Substitutions in a nanobody against a bacterial toxin 34 domain

Target, a toxin 34 domain-containing protein from Microcoleaceae (possibly just one domain of it): MTSEGNVADTGILEEARQLMNQEGITMCEALESMMKNARKQNDTNKIQRIKPTQKAENCRKCRTQKKPRKKRSQQNIS

Starting nanobody: QVQLVESGGGPVEAGGSLRLSCAASGRSSRPYAMAWFRQAPGKEREFLSVLTRNGGTPSIADSVKGRFTMSRDPAKITVYLQMNGLKPEDTAVYYCAADRFYFKFDQTEEDDYDDWGQGTQVTVSS

Predicted structure:
Amino acid sequence: MTSEGNVADTGILEEARQLMNQEGITMCEALESMMKNARKQNDTNKIQRIKPTQKAENCRKCRTQKKPRKKRSQQNIS
Amino acid sequence: QVQLVESGGGPVEAGGSLRLSCAASGRSSRPYAMAWFRQAPGKEREFLSVLTRNGGTPSIADSVKGRFTMSRDPAKITVYLQMNGLKPEDTAVYYCAADRFYFKFDQTEEDDYDDWGQGTQVTVSS
């Protein structure tokens, strides 16, 4: 049970566990992989099922390096 | 977190060769995928090549097929881009990119990657 009323989706958790075994990653890493794949497919139903499951598992987004800035006008905030 | 550092860029004469390296640093495990992109002035970033954990042969863009070859160091989290037969139109900033986790689709789009290096400049003169 989560403290915020979010309920982990059992089907999402089972898929994440299979990915954990296949790739040797943690639950939160598996959920992030699944979210990235769901977004690529525009699978709105799956995105909506994964997001609360990430919260129920206390997952935090890992900060990653952003791609270098694309060429833009010199109107950047500096 | 994965920090990527490209090296090996610089000026080169047309017809010449250059080998780029990209090393992953920090306390990361091997990423699922590592890729090369480039961006010429005023153009969109262009996919060049990718290696994935379970891929044997690198995928490579048709525009550079036969001239560029991607490889990895089996002992390090390091990938290489061997560039032969360089032309002035190959002038660009070359970027290394990585995706930490399994991705089940073709990984040829810049938005498929979350971790990027700062880039290394390649300038091909006639």
């Amino acid at each position: 049970m989560t403290s915020e009323g979010n309920v982990a989706d059992t089907g999402i958790l089972e898929e994440a566990r299979q990915l954990m075994n296949q790739e040797g990653i943690t639950m939160c890493e598996a959920l992030e992989s699944m979210m990235k794949n769901a977004r690529k497919q525009n699978d709105t139903n799956k995105i909506q099922r994964i997001k609360p499951t990430q919260k129920a598992e206390n997952c935090r987004k890992c900060r990653t390096q952003k791609k270098p800035r694309k060429k833009r006008s010199q109107q950047n905030i500096s | 977190q994965v920090q990527l550092v490209e090296s090996g860029g610089g000026p080169v004469e047309a017809g010449g060769s250059l080998r780029l390296s990209c090393a992953a640093s920090g306390r990361s495990s091997r990423p699922y995928a590592m890729a090369w992109f480039r961006q010429a002035p005023g153009k969109e970033r262009e996919f060049l090549s990718v290696l994935t954990r379970n891929g044997g042969t690198p995928s490579i863009a048709d525009s550079v097929k036969g001239r560029f070859t991607m490889s990895r160091d089996p002992a390090k989290i390091t990938v290489y881009l061997q560039m032969n037969g360089l032309k002035p139109e190959d002038t660009a900033v070359y970027y290394c990119a990585a995706d930490r986790f399994y991705f089940k689709f073709d990984q040829t789009e810049e938005d498929d990657y979350d971790d990027w290096g700062q880039g290394t400049q390649v300038t091909v003169s006639s």

The site was a mostly helical, highly charged surface running from target Leu19 to Gln41. The nanobody met it chiefly through CDR3, with Arg53 of CDR2 pairing with target Glu23. Numbering is sequential along each chain and follows no antibody scheme, and all substitutions were in the binder. Every complex here was modelled, so structures and binding outcomes alike are predictions, not measurements.

Round 1 tried F103W in CDR3, and the binder ended up with worse predicted binding. Phe103 had rested against target Lys36 and Lys40, whose long hydrocarbon stems can support a ring. The bulkier indole may not have fitted there, though the variant had no reliable pose to inspect. The starting design remained the current lead.

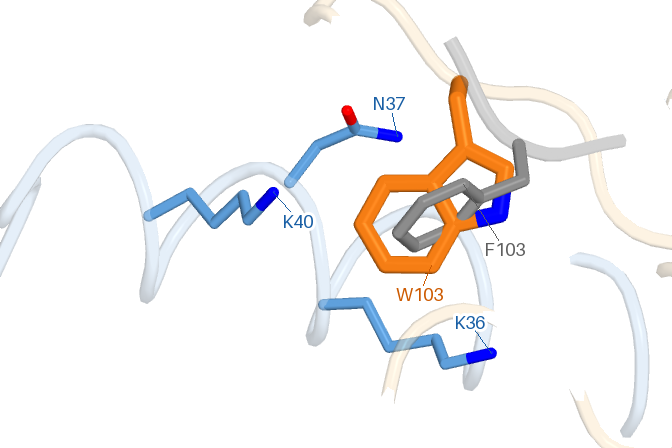
F103W near target Lys36, Asn37 and Lys40, with the old side chain gray, the new one orange and target residues blue. Dashes in these pictures mark polar contacts in a single prediction; the text counts only contacts that most of the models share.

In round 2, the consequence of F101Y was essentially preserved binding in the model. Both rings lay against target Glu29, Glu32 and Ser33, and the added hydroxyl found no new partner. The change was not kept.

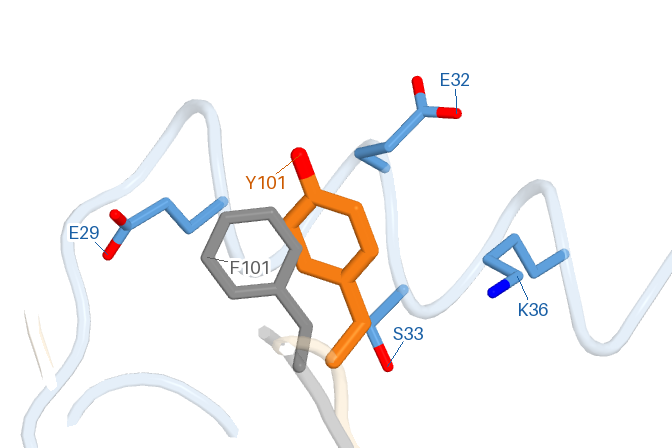
F101Y with target Glu29, Glu32, Ser33 and Lys36.

Round 3's F101L was predicted to be beneficial relative to the current lead. Leucine touched the same three target residues as phenylalanine, but the pose shifted. Perhaps a smaller, branched side chain let the loop settle more comfortably against the helix. This became the current lead.

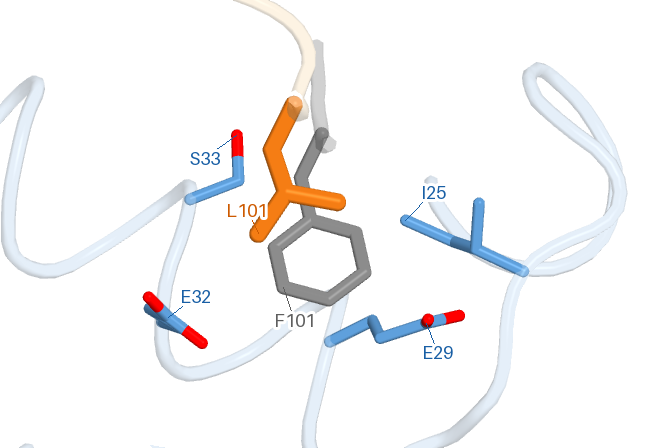
F101L with target Ile25, Glu29, Glu32 and Ser33.

Round 4 combined F103N and F105W, and predicted binding deteriorated sharply. Binder Phe103 and Phe105 had together covered target Lys36, Asn37, Lys40 and Gln41. One became small and polar, the other larger, and no dependable pose emerged. Either could have been responsible, and both were dropped.

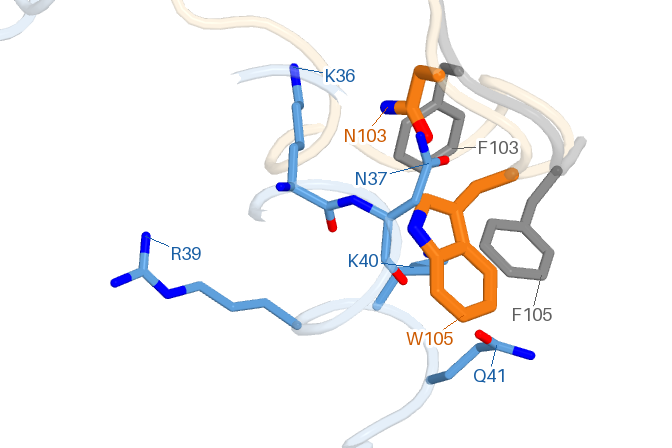
F103N and F105W laid onto the earlier design's pose, near target Lys36, Asn37, Lys40 and Gln41.

Following Y102W in round 5, the binder was expected to bind more weakly. Tyr102 had packed against target Leu19 and Glu23 while making backbone hydrogen bonds to Ser33 and Asn37. The tryptophan variant could not be placed with confidence, which left the cause unclear, and it was set aside.

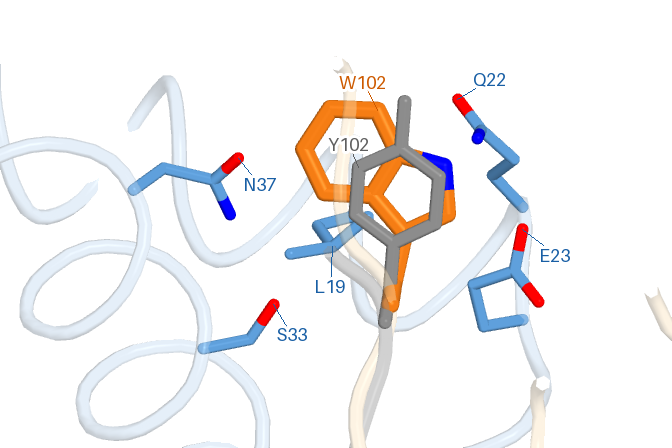
Y102W with target Leu19, Glu23, Ser33 and Asn37.

Carrying K104L and E110W in round 6, the binder formed a much weaker modelled interaction than the current lead. Binder Lys104 had lain against target Asn37 and made a backbone hydrogen bond with it, whereas binder Glu110 had no stable contact. Swapping two charged loop residues for hydrophobic ones may have disturbed CDR3, but the pose was too uncertain to tell. Neither stayed.

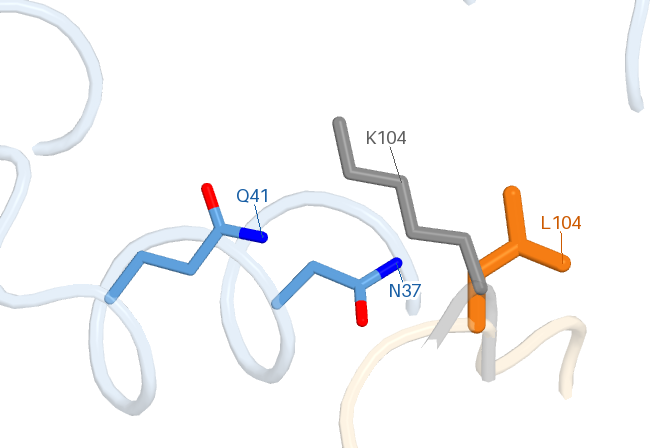
K104L with target Asn37 and Gln41.

Round 7 paired Y102W with F103Y, and predicted binding ended up far worse, again without a trustworthy pose. The drop exceeded that for Y102W alone, suggesting that even an extra hydroxyl was unwelcome where Phe103 met target Lys36 and Lys40. The pair was discarded.

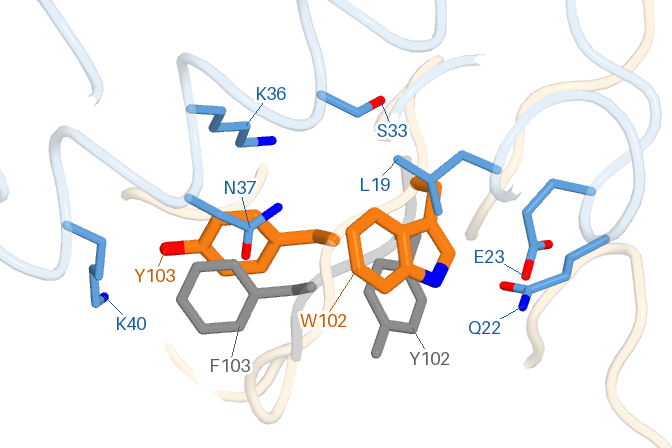
Y102W and F103Y with target Leu19, Glu23, Lys36 and Lys40.

The consequence of D99L with Y102W in round 8 was greatly strengthened binding in the prediction. Binder Asp99 had formed a salt bridge with target Lys36, and leucine packed against that lysine instead. The pose shifted, and Trp102 kept the tyrosine's contacts while adding packing against target Asn37.

Only D99L separated this variant from round 5, so it made the difference in the tryptophan background. Binder Asp114 had also been pairing with Lys36, so a second carboxylate may have been worth less than nonpolar cover for the lysine's stem. Both substitutions entered the current lead.

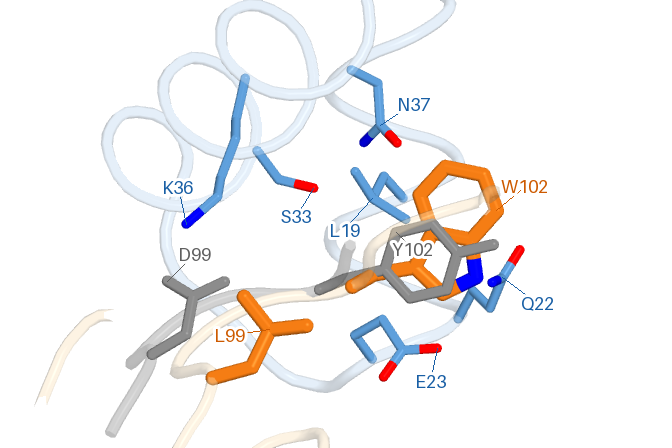
D99L and Y102W with target Leu19, Glu23, Lys36 and Asn37.

In round 9, Y32N and F105Y were predicted to be strongly detrimental. Binder position 32, in CDR1, only grazed target Glu23 before and after. Tyr105 kept the packing on target Asn37, Lys40 and Gln41 and gained a hydrogen bond to Gln41, but the pose moved and binder Lys104 stopped packing against Asn37. An added hydrogen bond was therefore no guarantee of a better design. Blame could not be assigned to either substitution, and neither was kept.

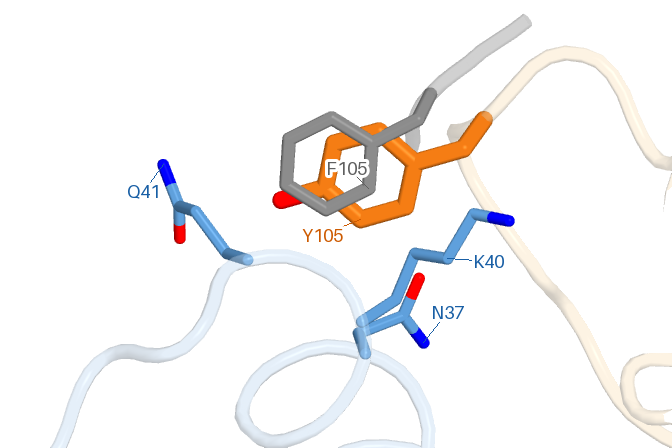
F105Y with target Asn37, Lys40 and Gln41.

With Y113E and D114W in round 10, computed binding fell far below the current lead, and no credible pose was found. Binder Tyr113 had no consistent target contact, but Asp114 had supplied a salt bridge to target Lys36 that tryptophan could not form. That loss was a plausible cause, although Tyr113 might also have supported the loop. Both were dropped.

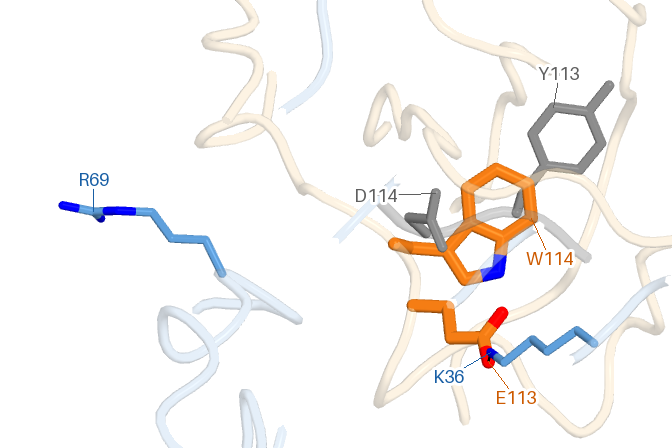
Y113E and D114W with target Lys36 and Arg69.

Following W102Y and K104R in round 11, the binder was expected to bind about as strongly as before. Tyr102 gave up the packing on target Asn37 but held the other contacts, and Arg104 reproduced both of the lysine's interactions with Asn37. Unless the two effects cancelled, both positions tolerated a similar side chain. The current lead stood.

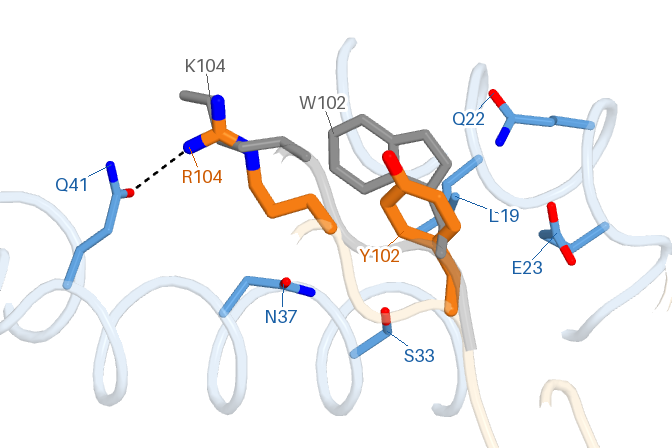
W102Y and K104R with target Leu19, Glu23, Asn37 and Gln41.

Carrying R100Y in round 12, the binder made a weaker predicted interaction. Arg100, which paired with target Glu29 in the starting design, was by now bridging to target Glu32. Tyrosine made no lasting contact, suggesting that this acidic patch called for a positive charge. Arginine stayed.

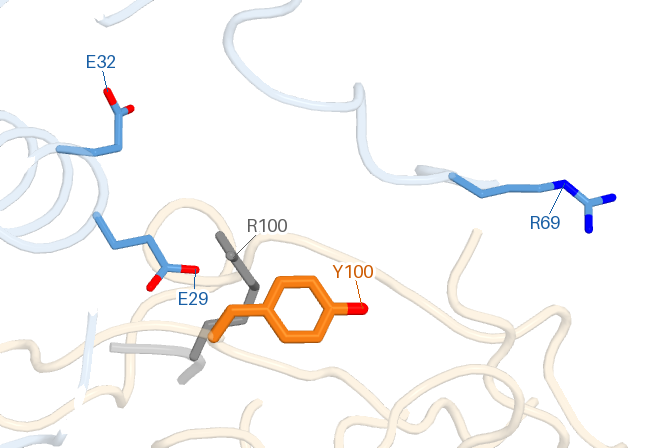
R100Y with target Glu29, Glu32 and Arg69.

As for K104H and F105S in round 13, the binder ended up much worse in the prediction, with no well-defined pose. Histidine lacked the lysine's long, flexible chain beside target Asn37, and serine was too small to replace a ring spanning target Asn37, Lys40 and Gln41. Lost packing was a reasonable guess, but the two were not tested separately, and both were rejected.

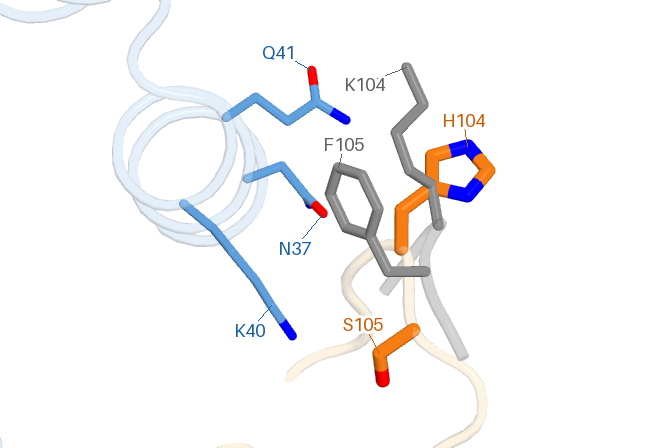
K104H and F105S with target Asn37, Lys40 and Gln41.

The consequence of L101Y and W102Y in round 14 was roughly unchanged modelled binding. Tyr101 still lay against target Glu29, Glu32 and Ser33. Tyr102 lost the packing on target Asn37, and binder Arg100 lost its salt bridge to Glu32. The contacts did not explain why this cost so little, but leucine's earlier advantage appeared to depend on context. The current lead was retained.

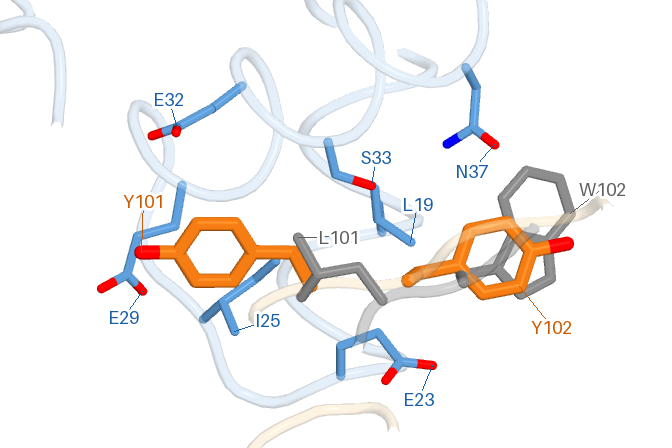
L101Y and W102Y with target Leu19, Glu23, Glu29 and Glu32.

Round 15's D114I was predicted to be highly detrimental. The salt bridge to target Lys36 disappeared, the pose shifted, and isoleucine packed against target Thr64. A new bridge from binder Glu110 to target Lys70 did not compensate. With Asp99 already replaced, Asp114 had probably been the lysine's key charged partner, which would also fit round 10. It stayed in place.

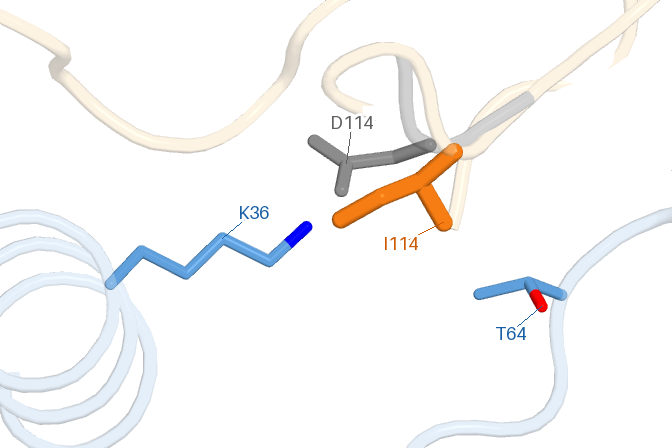
D114I with target Lys36 and Thr64, the old binder laid onto the new pose.

With F103Q in round 16, predicted binding deteriorated steeply. Glutamine only brushed target Ser33, Lys36, Asn37 and Lys40, where phenylalanine had packed against both lysines. The pose moved, and binder Trp102 lost both its packing and its backbone hydrogen bond with Asn37. The phenyl ring seemed to hold its neighbor in position too, and it was retained.

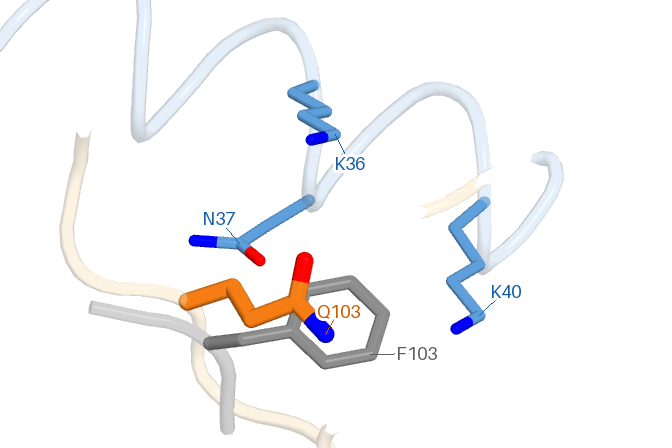
F103Q with target Lys36, Asn37 and Lys40.

Following T52L in CDR2 and D111V in CDR3 in round 17, the binder was expected to bind more strongly. Neither position had a persistent target contact before or after, so direct contacts did not explain the gain. The pose shifted, hinting at an indirect effect on the loops from one or both. The pair joined the current lead.

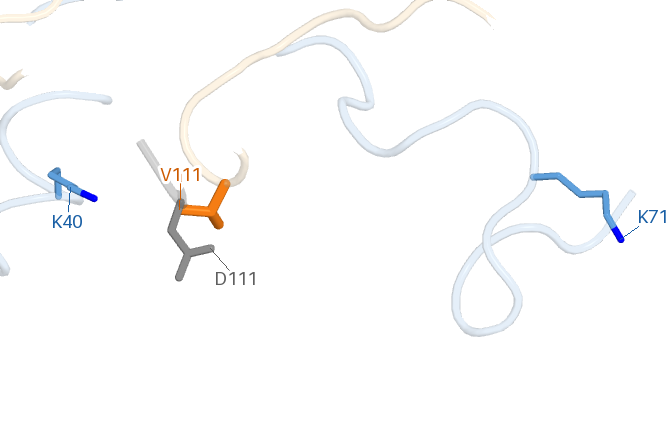
D111V with target Lys40 and Lys71.

Carrying Y32F and L101W in round 18, the binder formed a weaker computed interaction than the current lead. Binder residue 32 still only skimmed target Glu23, and Trp101 packed on target Glu29, Glu32 and Ser33 as leucine had. However, the pose shifted and the bridge from binder Arg100 to target Glu32 broke. The indole may have crowded it, but round 14 lost that bridge without a clear penalty, and Y32F could have contributed. Neither was kept.

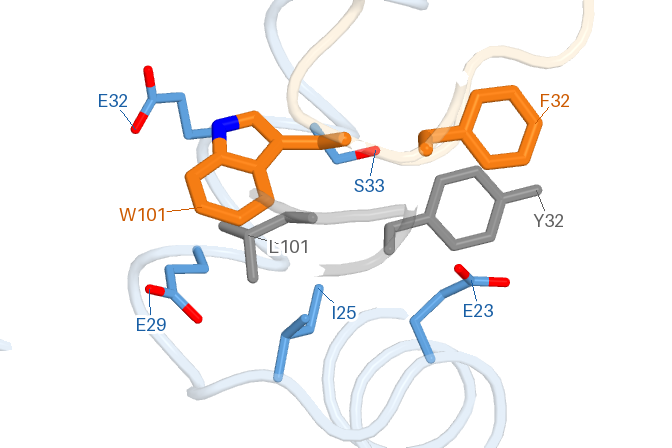
Y32F and L101W with target Glu23, Glu29, Glu32 and Ser33.

The best design overall came from round 17 and carried T52L, D99L, F101L, Y102W and D111V. Its predicted binding was far better than the starting design's, with moderate confidence in the modelled interface.

Final nanobody: QVQLVESGGGPVEAGGSLRLSCAASGRSSRPYAMAWFRQAPGKEREFLSVLLRNGGTPSIADSVKGRFTMSRDPAKITVYLQMNGLKPEDTAVYYCAALRLWFKFDQTEEVDYDDWGQGTQVTVSS

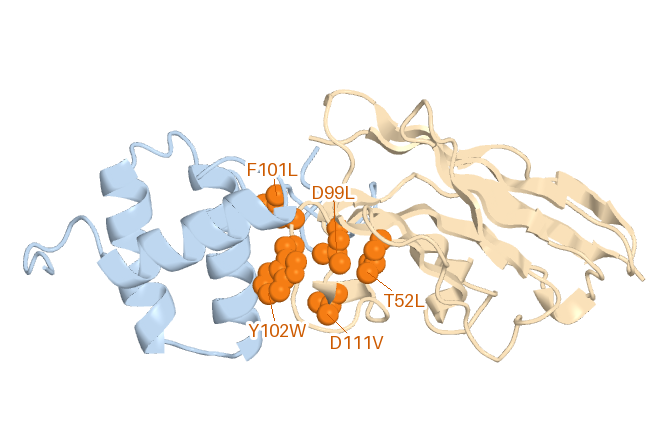
The final complex, with the target pale blue, the binder pale orange and side chains that differ from the start as orange spheres.

Against this target, the predictions favored a CDR3 with a hydrophobic core flanked by complementary charges. In the binder, that meant leucine at 101, tryptophan or tyrosine at 102 over target Leu19 and Glu23, phenylalanine at 103 on target Lys36 and Lys40, and lysine or arginine at 104 beside target Asn37. Phenylalanine also looked safest at 105, though it was only ever changed in pairs. Around that core, binder Arg100 paired with target Glu32 and binder Asp114 with target Lys36. Binder Arg53 bridged to target Glu23, and binder Glu109 and Asp112 to target Lys40, but those three went untested.

The predictions also favored leucine over aspartate at binder position 99 alongside Trp102, and the Leu52 and Val111 pair outside the direct contacts. They argued against removing the charge at 100 or 114, and against making 103 either larger or more polar.